# Fitting a minibinder to the N-terminal domain of an IS110-like transposase

How do you cover a sheet of β-strands where greasy side chains alternate with glycines, and charged and aromatic groups line the rim? A partner has to fill the hollows without crowding them, and without burying polar atoms that have nothing to pair with. That was the problem posed by our target, an IS110-like N-terminal domain-containing transposase from Oscillospiraceae. Nothing here was measured: every structure and binding effect was a computational prediction.

The target sequence: MNPLYVGIDISSSSNVVYFMKPDGTKHSCFPVSNSLDGARLLSNRIVSAITSESLTDLIIGLEATSVYGDSLVCFLREDGNLAPYNKKIHSIPTRLKSSWMLT

The starting 81-residue minibinder: MELRIKFDKDNGYPDLLKELISKSKAILIVLALYAKDKGITIKFKDNEEDPSLSIYMPVESEEEGERRRKEIIELIKKILE

A model of the two together, with the target as the first chain:
């Protein structure tokens, strides 16, 4: 397994995306808008990063706390642009928070 | 045997925790994804008064534990760059 790790902070007016390489180092960090254009930009950036780093897998995490968050999860799950990659999406806000905040 | 690293205001509350909190949650999310993929348990408490980050991982010896501790600290530093 050779994944790109993608973290997405969907909060207020600032939506931040962080790409991490399989060795745990930063690839890039950039904002995306709360829109279809933002989702398409994210998809294109994912393909570009996976291609440039010769990766095979995609692991995405986000805290879906809004209508946009739910829409983004739906977009990413159905996106044909990402279909070639073995992807996993962790998008449930309660599960993600519980997984990282419990002792 | 289990390696345990905790960052909070009372016990190992370093500039690293403050810097992690000051960054976007996206960084915490990717750290959690990476850790989960490597079999490392991370617990993050985002309490305004008492934030903490706990990291747990099985190790076979104290020597492995010390090596892994250094690796995790360096990983966190690189994520923040």
């Amino acid at each position: 397994m050779n994944p790109l790790y993608v973290g997405i902070d969907i909060s207020s007016s600032s939506n931040v995306v962080y790409f991490m390489k399989p060795d745990g180092t930063k690839h890039s960090c950039f904002p995306v808008s709360n829109s279809l254009d933002g989702a398409r930009l994210l998809s294109n950036r994912i393909v570009s990063a996976i291609t440039s780093e010769s990766l095979t897998d995609l692991i995405i995490g986000l805290e879906a706390t809004s209508v946009y968050g739910d829409s983004l999860v739906c977009f990413l799950r159905e996106d044909g642009n990402l279909a070639p990659y073995n992807k996993k999406i962790h998008s449930i806000p309660t599960r993600l928070k519980s997984s990282w905040m419990l002792t | 045997m289990e390696l345990r690293i905790k960052f909070d205001k009372d016990n190992g509350y370093p500039d690293l925790l403050k810097e992690l909190i000051s960054k976007s949650k996206a960084i915490l999310i990717v750290l959690a994804l990476y850790a989960k993929d490597k079999g490392i348990t991370i617990k993050f408490k985002d309490n305004e008064e008492d934030p903490s980050l706990s990291i747990y991982m099985p190790v076979e010896s104290e020597e492995e534990g010390e090596r892994r501790r250094k690796e995790i600290i360096e990983l966190i530093k690189k994520i923040l760059e």

The binder began with its second helix across the target's sheet, its third helix near the target's Met20 and Gly24, and its second strand paired with the target's Trp100. In each round, a script made one or more swaps in the incumbent, the best design so far.

## Ser24Arg/Ile42Ala/Phe44Met/Leu75Asn

The binder's loop residue Ser24 hydrogen-bonded to the target's Asp9 and touched Val16. On the binder's second strand, Ile42 grazed the target's Trp100 and Phe44 paired with its backbone, while Leu75, in the third helix, rested on the target's Gly24.

The variant was likely a poorer binder than the incumbent. Ala42 gained a backbone hydrogen bond to the target's Leu102, but Met44 traded the Trp100 pairing for contact with Leu96. Arg24 found no lasting partner, and Asn75 only brushed Gly24. No single swap could be blamed.

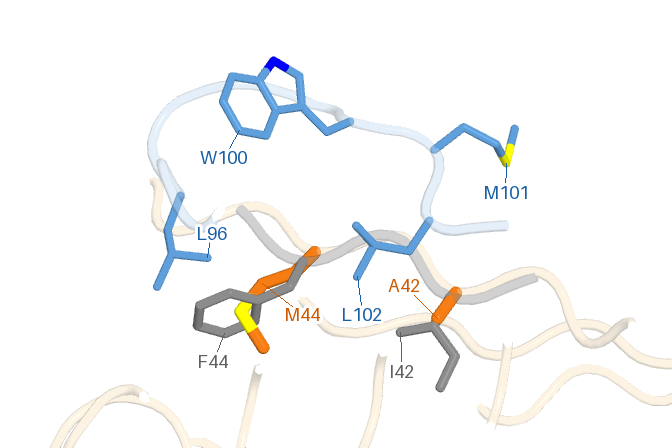
Phe44Met and Ile42Ala near the target's Leu96, Trp100 and Leu102, with old side chains gray, new ones orange and target residues blue. Only one of the repeated predictions is pictured each time, with dashes for its possible hydrogen bonds; the text counts only contacts that most of the models share.

## Leu33Phe

The binder's Leu33, in the second helix, sat on the target's Ile59, Ile60, Gly61 and His90. Phenylalanine there yielded a binder predicted to grip less firmly. The ring reached the target's Ile92 and Leu102 but left Ile60. Although neighboring binder residues gained contacts, a broad, rigid ring probably fitted this hollow less well.

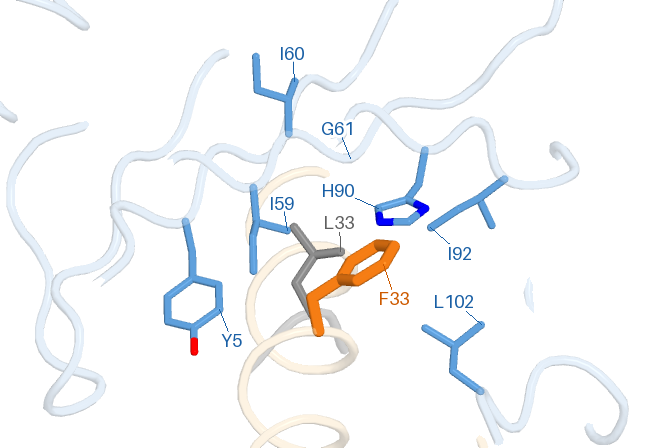
Leu33Phe among the target's Ile59, Ile60, Gly61, His90, Ile92 and Leu102.

## Ile40Leu

The binder's Ile40 lay in a loop with no regular target partner. For the Ile40Leu variant, predicted affinity held steady. Leucine just skimmed the target's Leu102, apparently too lightly to matter.

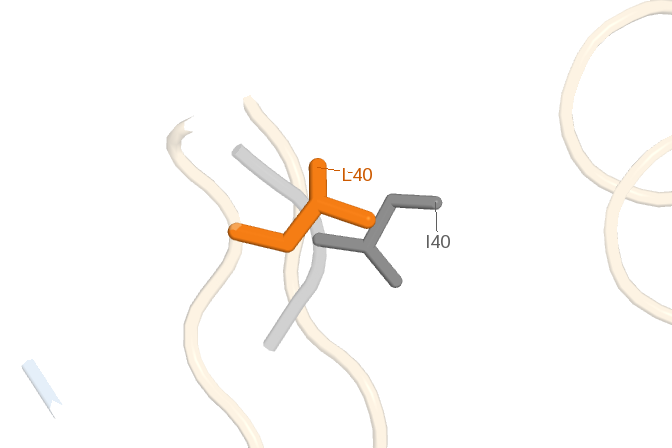
Ile40Leu, with no target residue near enough to be drawn.

## Lys43Ile

On the binder's second strand, Lys43 lightly touched the target's Trp100 and Met101. Grafting Lys43Ile onto the incumbent left its modelled grip unchanged. Isoleucine settled against Met101, but this added nonpolar contact seemed to be worth little.

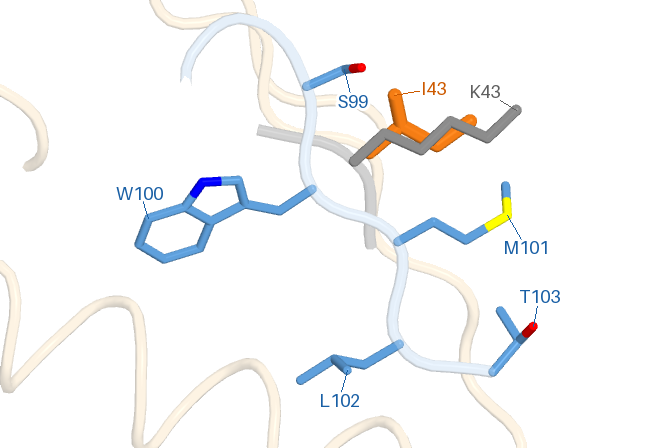
Lys43Ile beside the target's Trp100, Met101 and Leu102.

## Ile27Val/Lys36Ile/Lys43Arg/Ile79Leu

In the binder's second helix, Ile27 leaned on the target's Tyr18 and Lys36 grazed His90. The binder's Lys43 skimmed the target's Trp100 and Met101. Its Ile79, in the third helix, touched the target's Met20 and made a backbone hydrogen bond to Tyr18.

This combination was likely a better binder, and it became the incumbent. Val27 kept Tyr18, Ile36 packed against His90, Leu79 lay against both Tyr18 and Met20, and Arg43 held no consistent contact. The binder's Lys78 gained a hydrogen bond to the target's Asp23 backbone, while its Ser24 and Lys25 lost theirs to the target's Asp9. Better nonpolar packing may have outweighed those losses, though no swap could claim the credit alone.

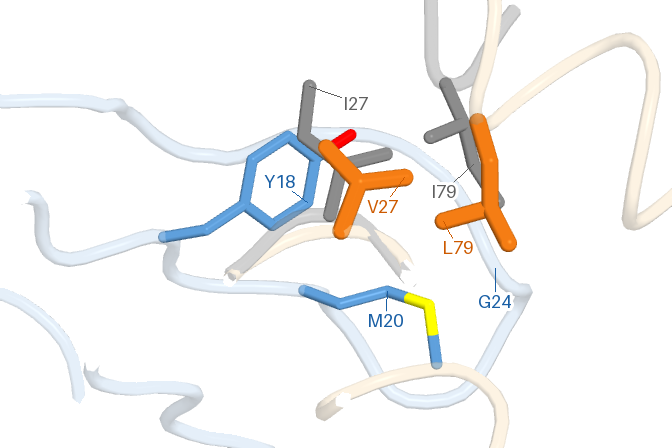
Ile79Leu and Ile27Val near the target's Tyr18, Met20 and Gly24.

## Leu33Met

The binder's Leu33 still lay over the target's Ile59, Ile60, Gly61 and His90. Methionine yielded a binder expected to hold on about as firmly. It kept the same partners, presumably because a flexible chain of similar size could fill the same space. Leucine stayed.

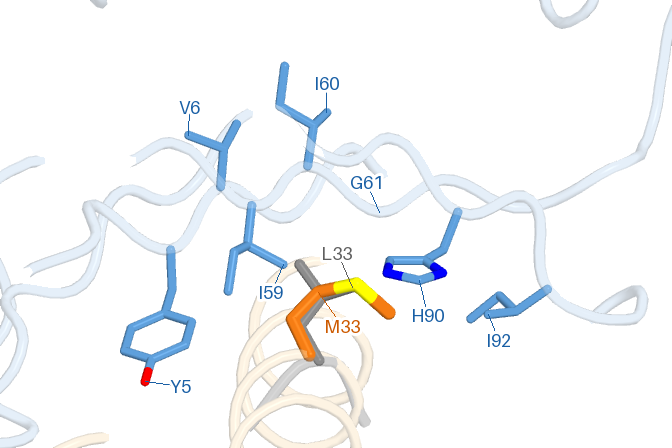
Leu33Met against the target's Ile59, Ile60, Gly61 and His90.

## Leu79Gly

The binder's Leu79 covered the target's Tyr18 and Met20. With glycine, predicted affinity declined. A backbone hydrogen bond to Tyr18 returned, but the side-chain packing vanished, as did the bond from the binder's Lys78 to the target's Asp23. Nonpolar cover seemed the more valuable thing here, and glycine may also have loosened the helix end.

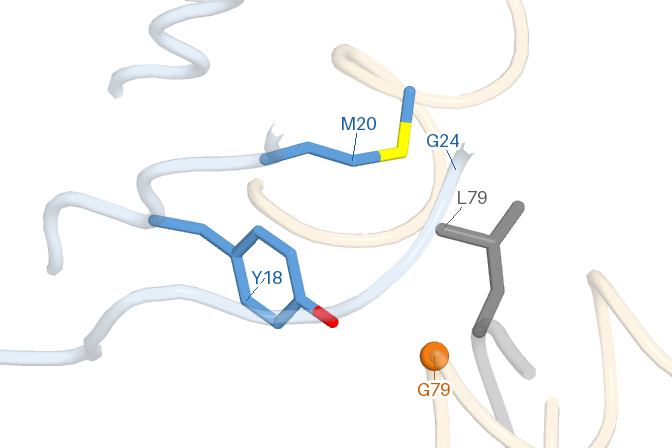
Leu79Gly beside the target's Tyr18 and Met20.

## Leu33Tyr

This round again replaced the binder's Leu33, seated between the target's Ile59, Ile60, Gly61 and His90. Tyrosine loosened the predicted grip severely, and no reliable binding arrangement emerged. With no contacts to read, we could only infer that it added a hard-to-bury hydroxyl to an already awkward ring.

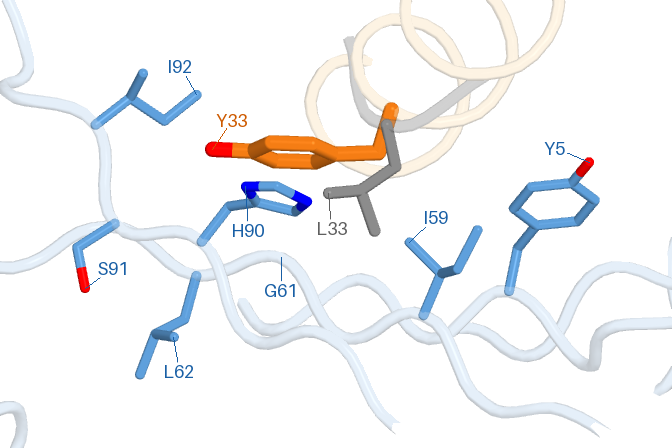
Leu33Tyr near the target's Ile59, Gly61, His90 and Ile92.

## Lys45Val/Asp46His/Tyr56His/Leu79Asp

The binder's strand residues Lys45 and Tyr56 and its loop residue Asp46 had no stable target contacts, whereas Leu79 lay on the target's Tyr18 and Met20. The variant was likely a far poorer binder, and it could not be placed on the target with confidence. A carboxylate on that nonpolar patch was a plausible cause, consistent with the glycine result, but the other swaps might have disturbed the binder's fold.

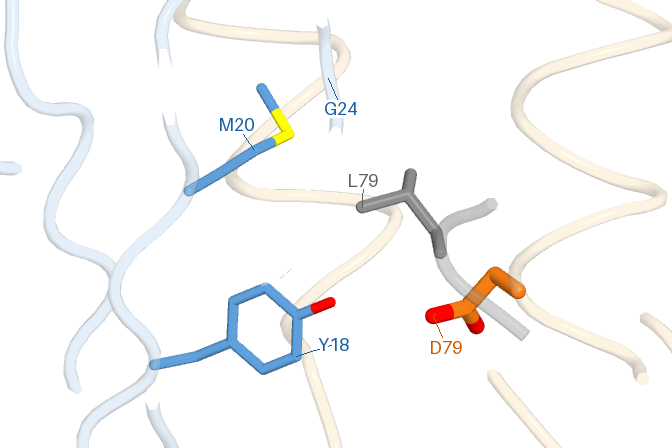
Leu79Asp near the target's Tyr18 and Met20, with the variant laid onto the earlier design's pose.

## Lys78Arg

In the binder's third helix, Lys78 hydrogen-bonded to the target's Asp23 backbone and touched Gly24 and Thr25. Arginine gave a binder modelled to grip about as firmly. It kept the hydrogen bond and the Thr25 contact, suggesting that either long, positive side chain could serve.

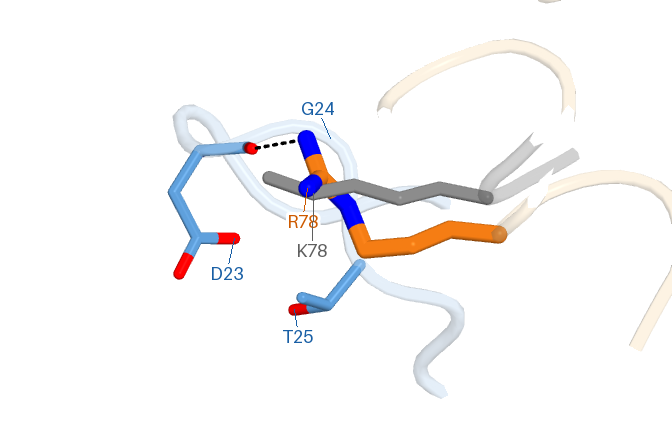
Lys78Arg by the target's Asp23, Gly24 and Thr25.

## Asp46Pro

The binder's Asp46, in the loop after the second strand, made no sustained contact with the target. For Asp46Pro, computed affinity improved, and this became the incumbent. Proline had no steady partner either, and the only gain was between the binder's Ile29 and the target's Leu62. The contacts hardly explained the result; perhaps proline stiffened the loop in a useful shape.

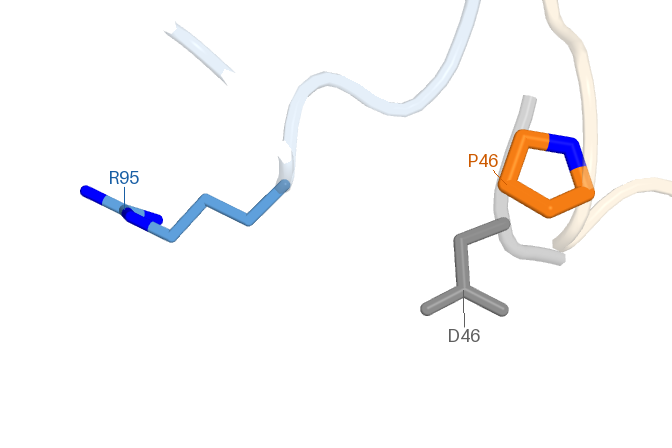
Asp46Pro near the target's Arg95.

## Lys38Val/Arg43Tyr/Phe44Tyr/Glu48Phe

The binder's Lys38, in the second helix, brushed the target's Tyr5, and its loop residue Glu48 was free of the target. Its Arg43 and Phe44 now rested on the target's Met101 and Trp100, respectively.

Grafting these swaps onto the incumbent greatly weakened its predicted hold. Val38 and both tyrosines lacked lasting contacts, and Phe48 merely grazed the target's Lys97. The binder's second strand seemed to have lost its seating, though the responsible swap was not isolated.

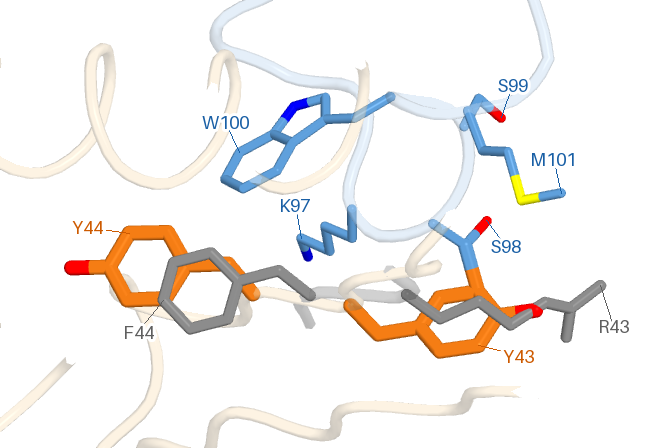
Phe44Tyr and Arg43Tyr beside the target's Lys97, Trp100 and Met101.

## Ala26Val

Early in the binder's second helix, Ala26 touched the target's Val16. With valine, the design was likely a better binder, and it took over as the incumbent. Val26 reached the target's Gly7, Ile8, Asp9 and Tyr18 as well as Val16. The binder's Ile29 shifted from the target's Gly61 and Leu62 toward Asp9. The extra methyl groups probably filled space that alanine had left empty.

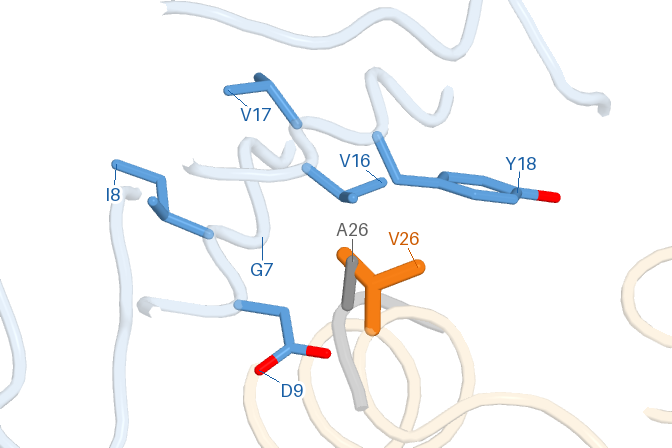
Ala26Val among the target's Gly7, Ile8, Asp9, Val16 and Tyr18.

## Leu33Ala

The binder's Leu33 remained on the target's Ile59, Ile60, Gly61 and His90. Alanine yielded a binder predicted to grip less firmly. It made only glancing contact with Ile59, Gly61, His90 and Ile92, probably leaving a cavity. Taken together, the swaps here pointed to a hollow sized for a medium aliphatic chain.

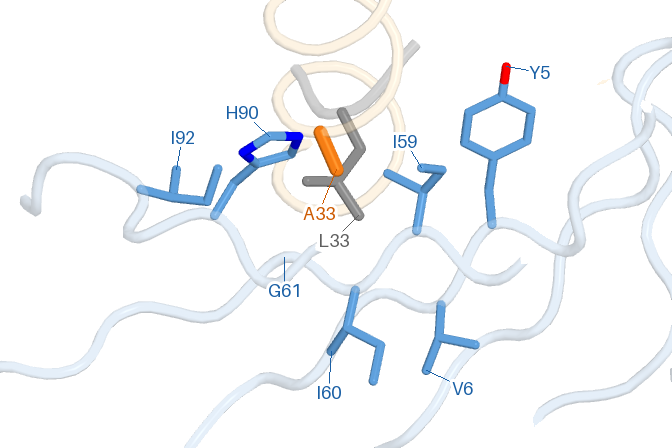
Leu33Ala over the target's Ile59, Ile60, Gly61, His90 and Ile92.

## Asp37Asn

Late in the binder's second helix, Asp37 hydrogen-bonded to the target's Tyr5 and packed against both it and Ile59. For Asp37Asn, predicted affinity stayed about level. Asparagine preserved these interactions, so the negative charge appeared dispensable. Aspartate was retained.

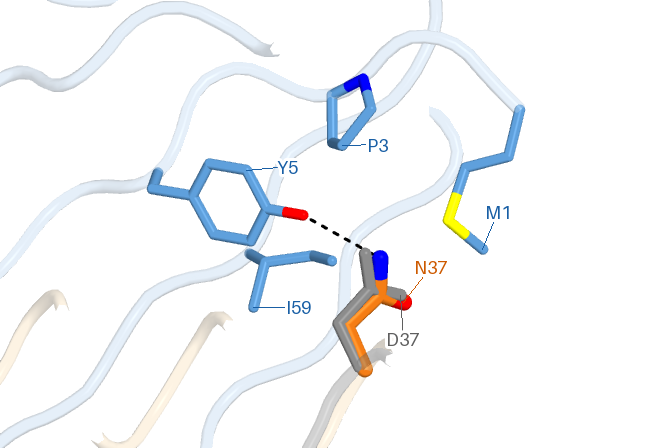
Asp37Asn beside the target's Tyr5 and Ile59.

## Asp37Phe

The same binder aspartate, bonded to the target's Tyr5 and touching Ile59, was next changed to phenylalanine. This sharply loosened the modelled grip. The ring spread onto the target's Met1, Lys88 and His90 but could not hydrogen-bond to Tyr5. Farther away, the binder's Ile21 and Lys23 lost backbone hydrogen bonds to the target's Lys97. A compact polar group apparently mattered more than broader contact.

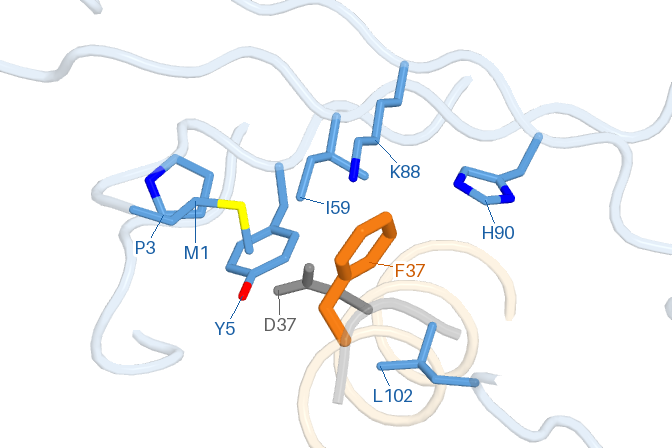
Asp37Phe among the target's Met1, Tyr5, Ile59, Lys88 and His90.

## Phe44Leu

The binder's Phe44 packed against the target's Trp100 and paired with its backbone. With leucine, the design was likely a far poorer binder. Leu44 lost both interactions and only brushed the target's Leu96, and the backbone bonds to the target's Lys97 disappeared again. The phenyl ring probably helped hold this stretch of the target in place. The earlier combinations carrying methionine or tyrosine here had also lost Trp100.

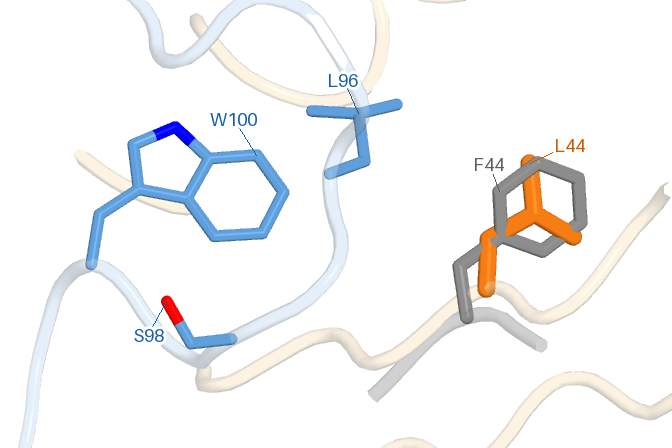
Phe44Leu near the target's Leu96, Ser98 and Trp100.

## Ala26Val/Ile27Val/Lys36Ile/Lys43Arg/Asp46Pro/Ile79Leu

The best design overall carried these swaps. It had a confidently modelled interface and was predicted to bind far better than the start.

Its sequence: MELRIKFDKDNGYPDLLKELISKSKVVLIVLALYAIDKGITIRFKPNEEDPSLSIYMPVESEEEGERRRKEIIELIKKLLE

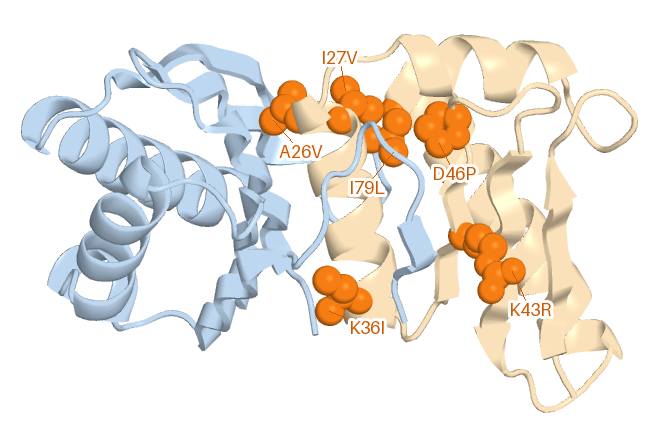
The final complex, with the target pale blue, the binder pale orange and side chains that differ from the start as orange spheres.

What did this target want? The predictions favored a helix with closely fitted aliphatic side chains. Valine at binder position 26 filled the space by the target's Gly7, Val16 and Tyr18. Leucine or methionine at binder position 33 suited the hollow around the target's Gly61, where alanine seemed too small and aromatic rings fitted poorly.

At the margins, they favored aspartate or asparagine at binder position 37 for the target's Tyr5, and leucine at binder position 79 for the target's Met20. Lysine and arginine served equally at binder position 78, facing the target's Asp23 backbone. Along the binder's second strand, they favored phenylalanine at 44 against the target's Trp100, with proline at 46 in the following loop.

They argued against replacing the binder's Phe44, stripping the side chain from position 79, or trading the polar group at 37 for a ring. Added nonpolar contact at binder positions 40 and 43 brought no predicted gain. Shape and well-placed hydrogen bonds appeared to count for more than simply touching more of the target.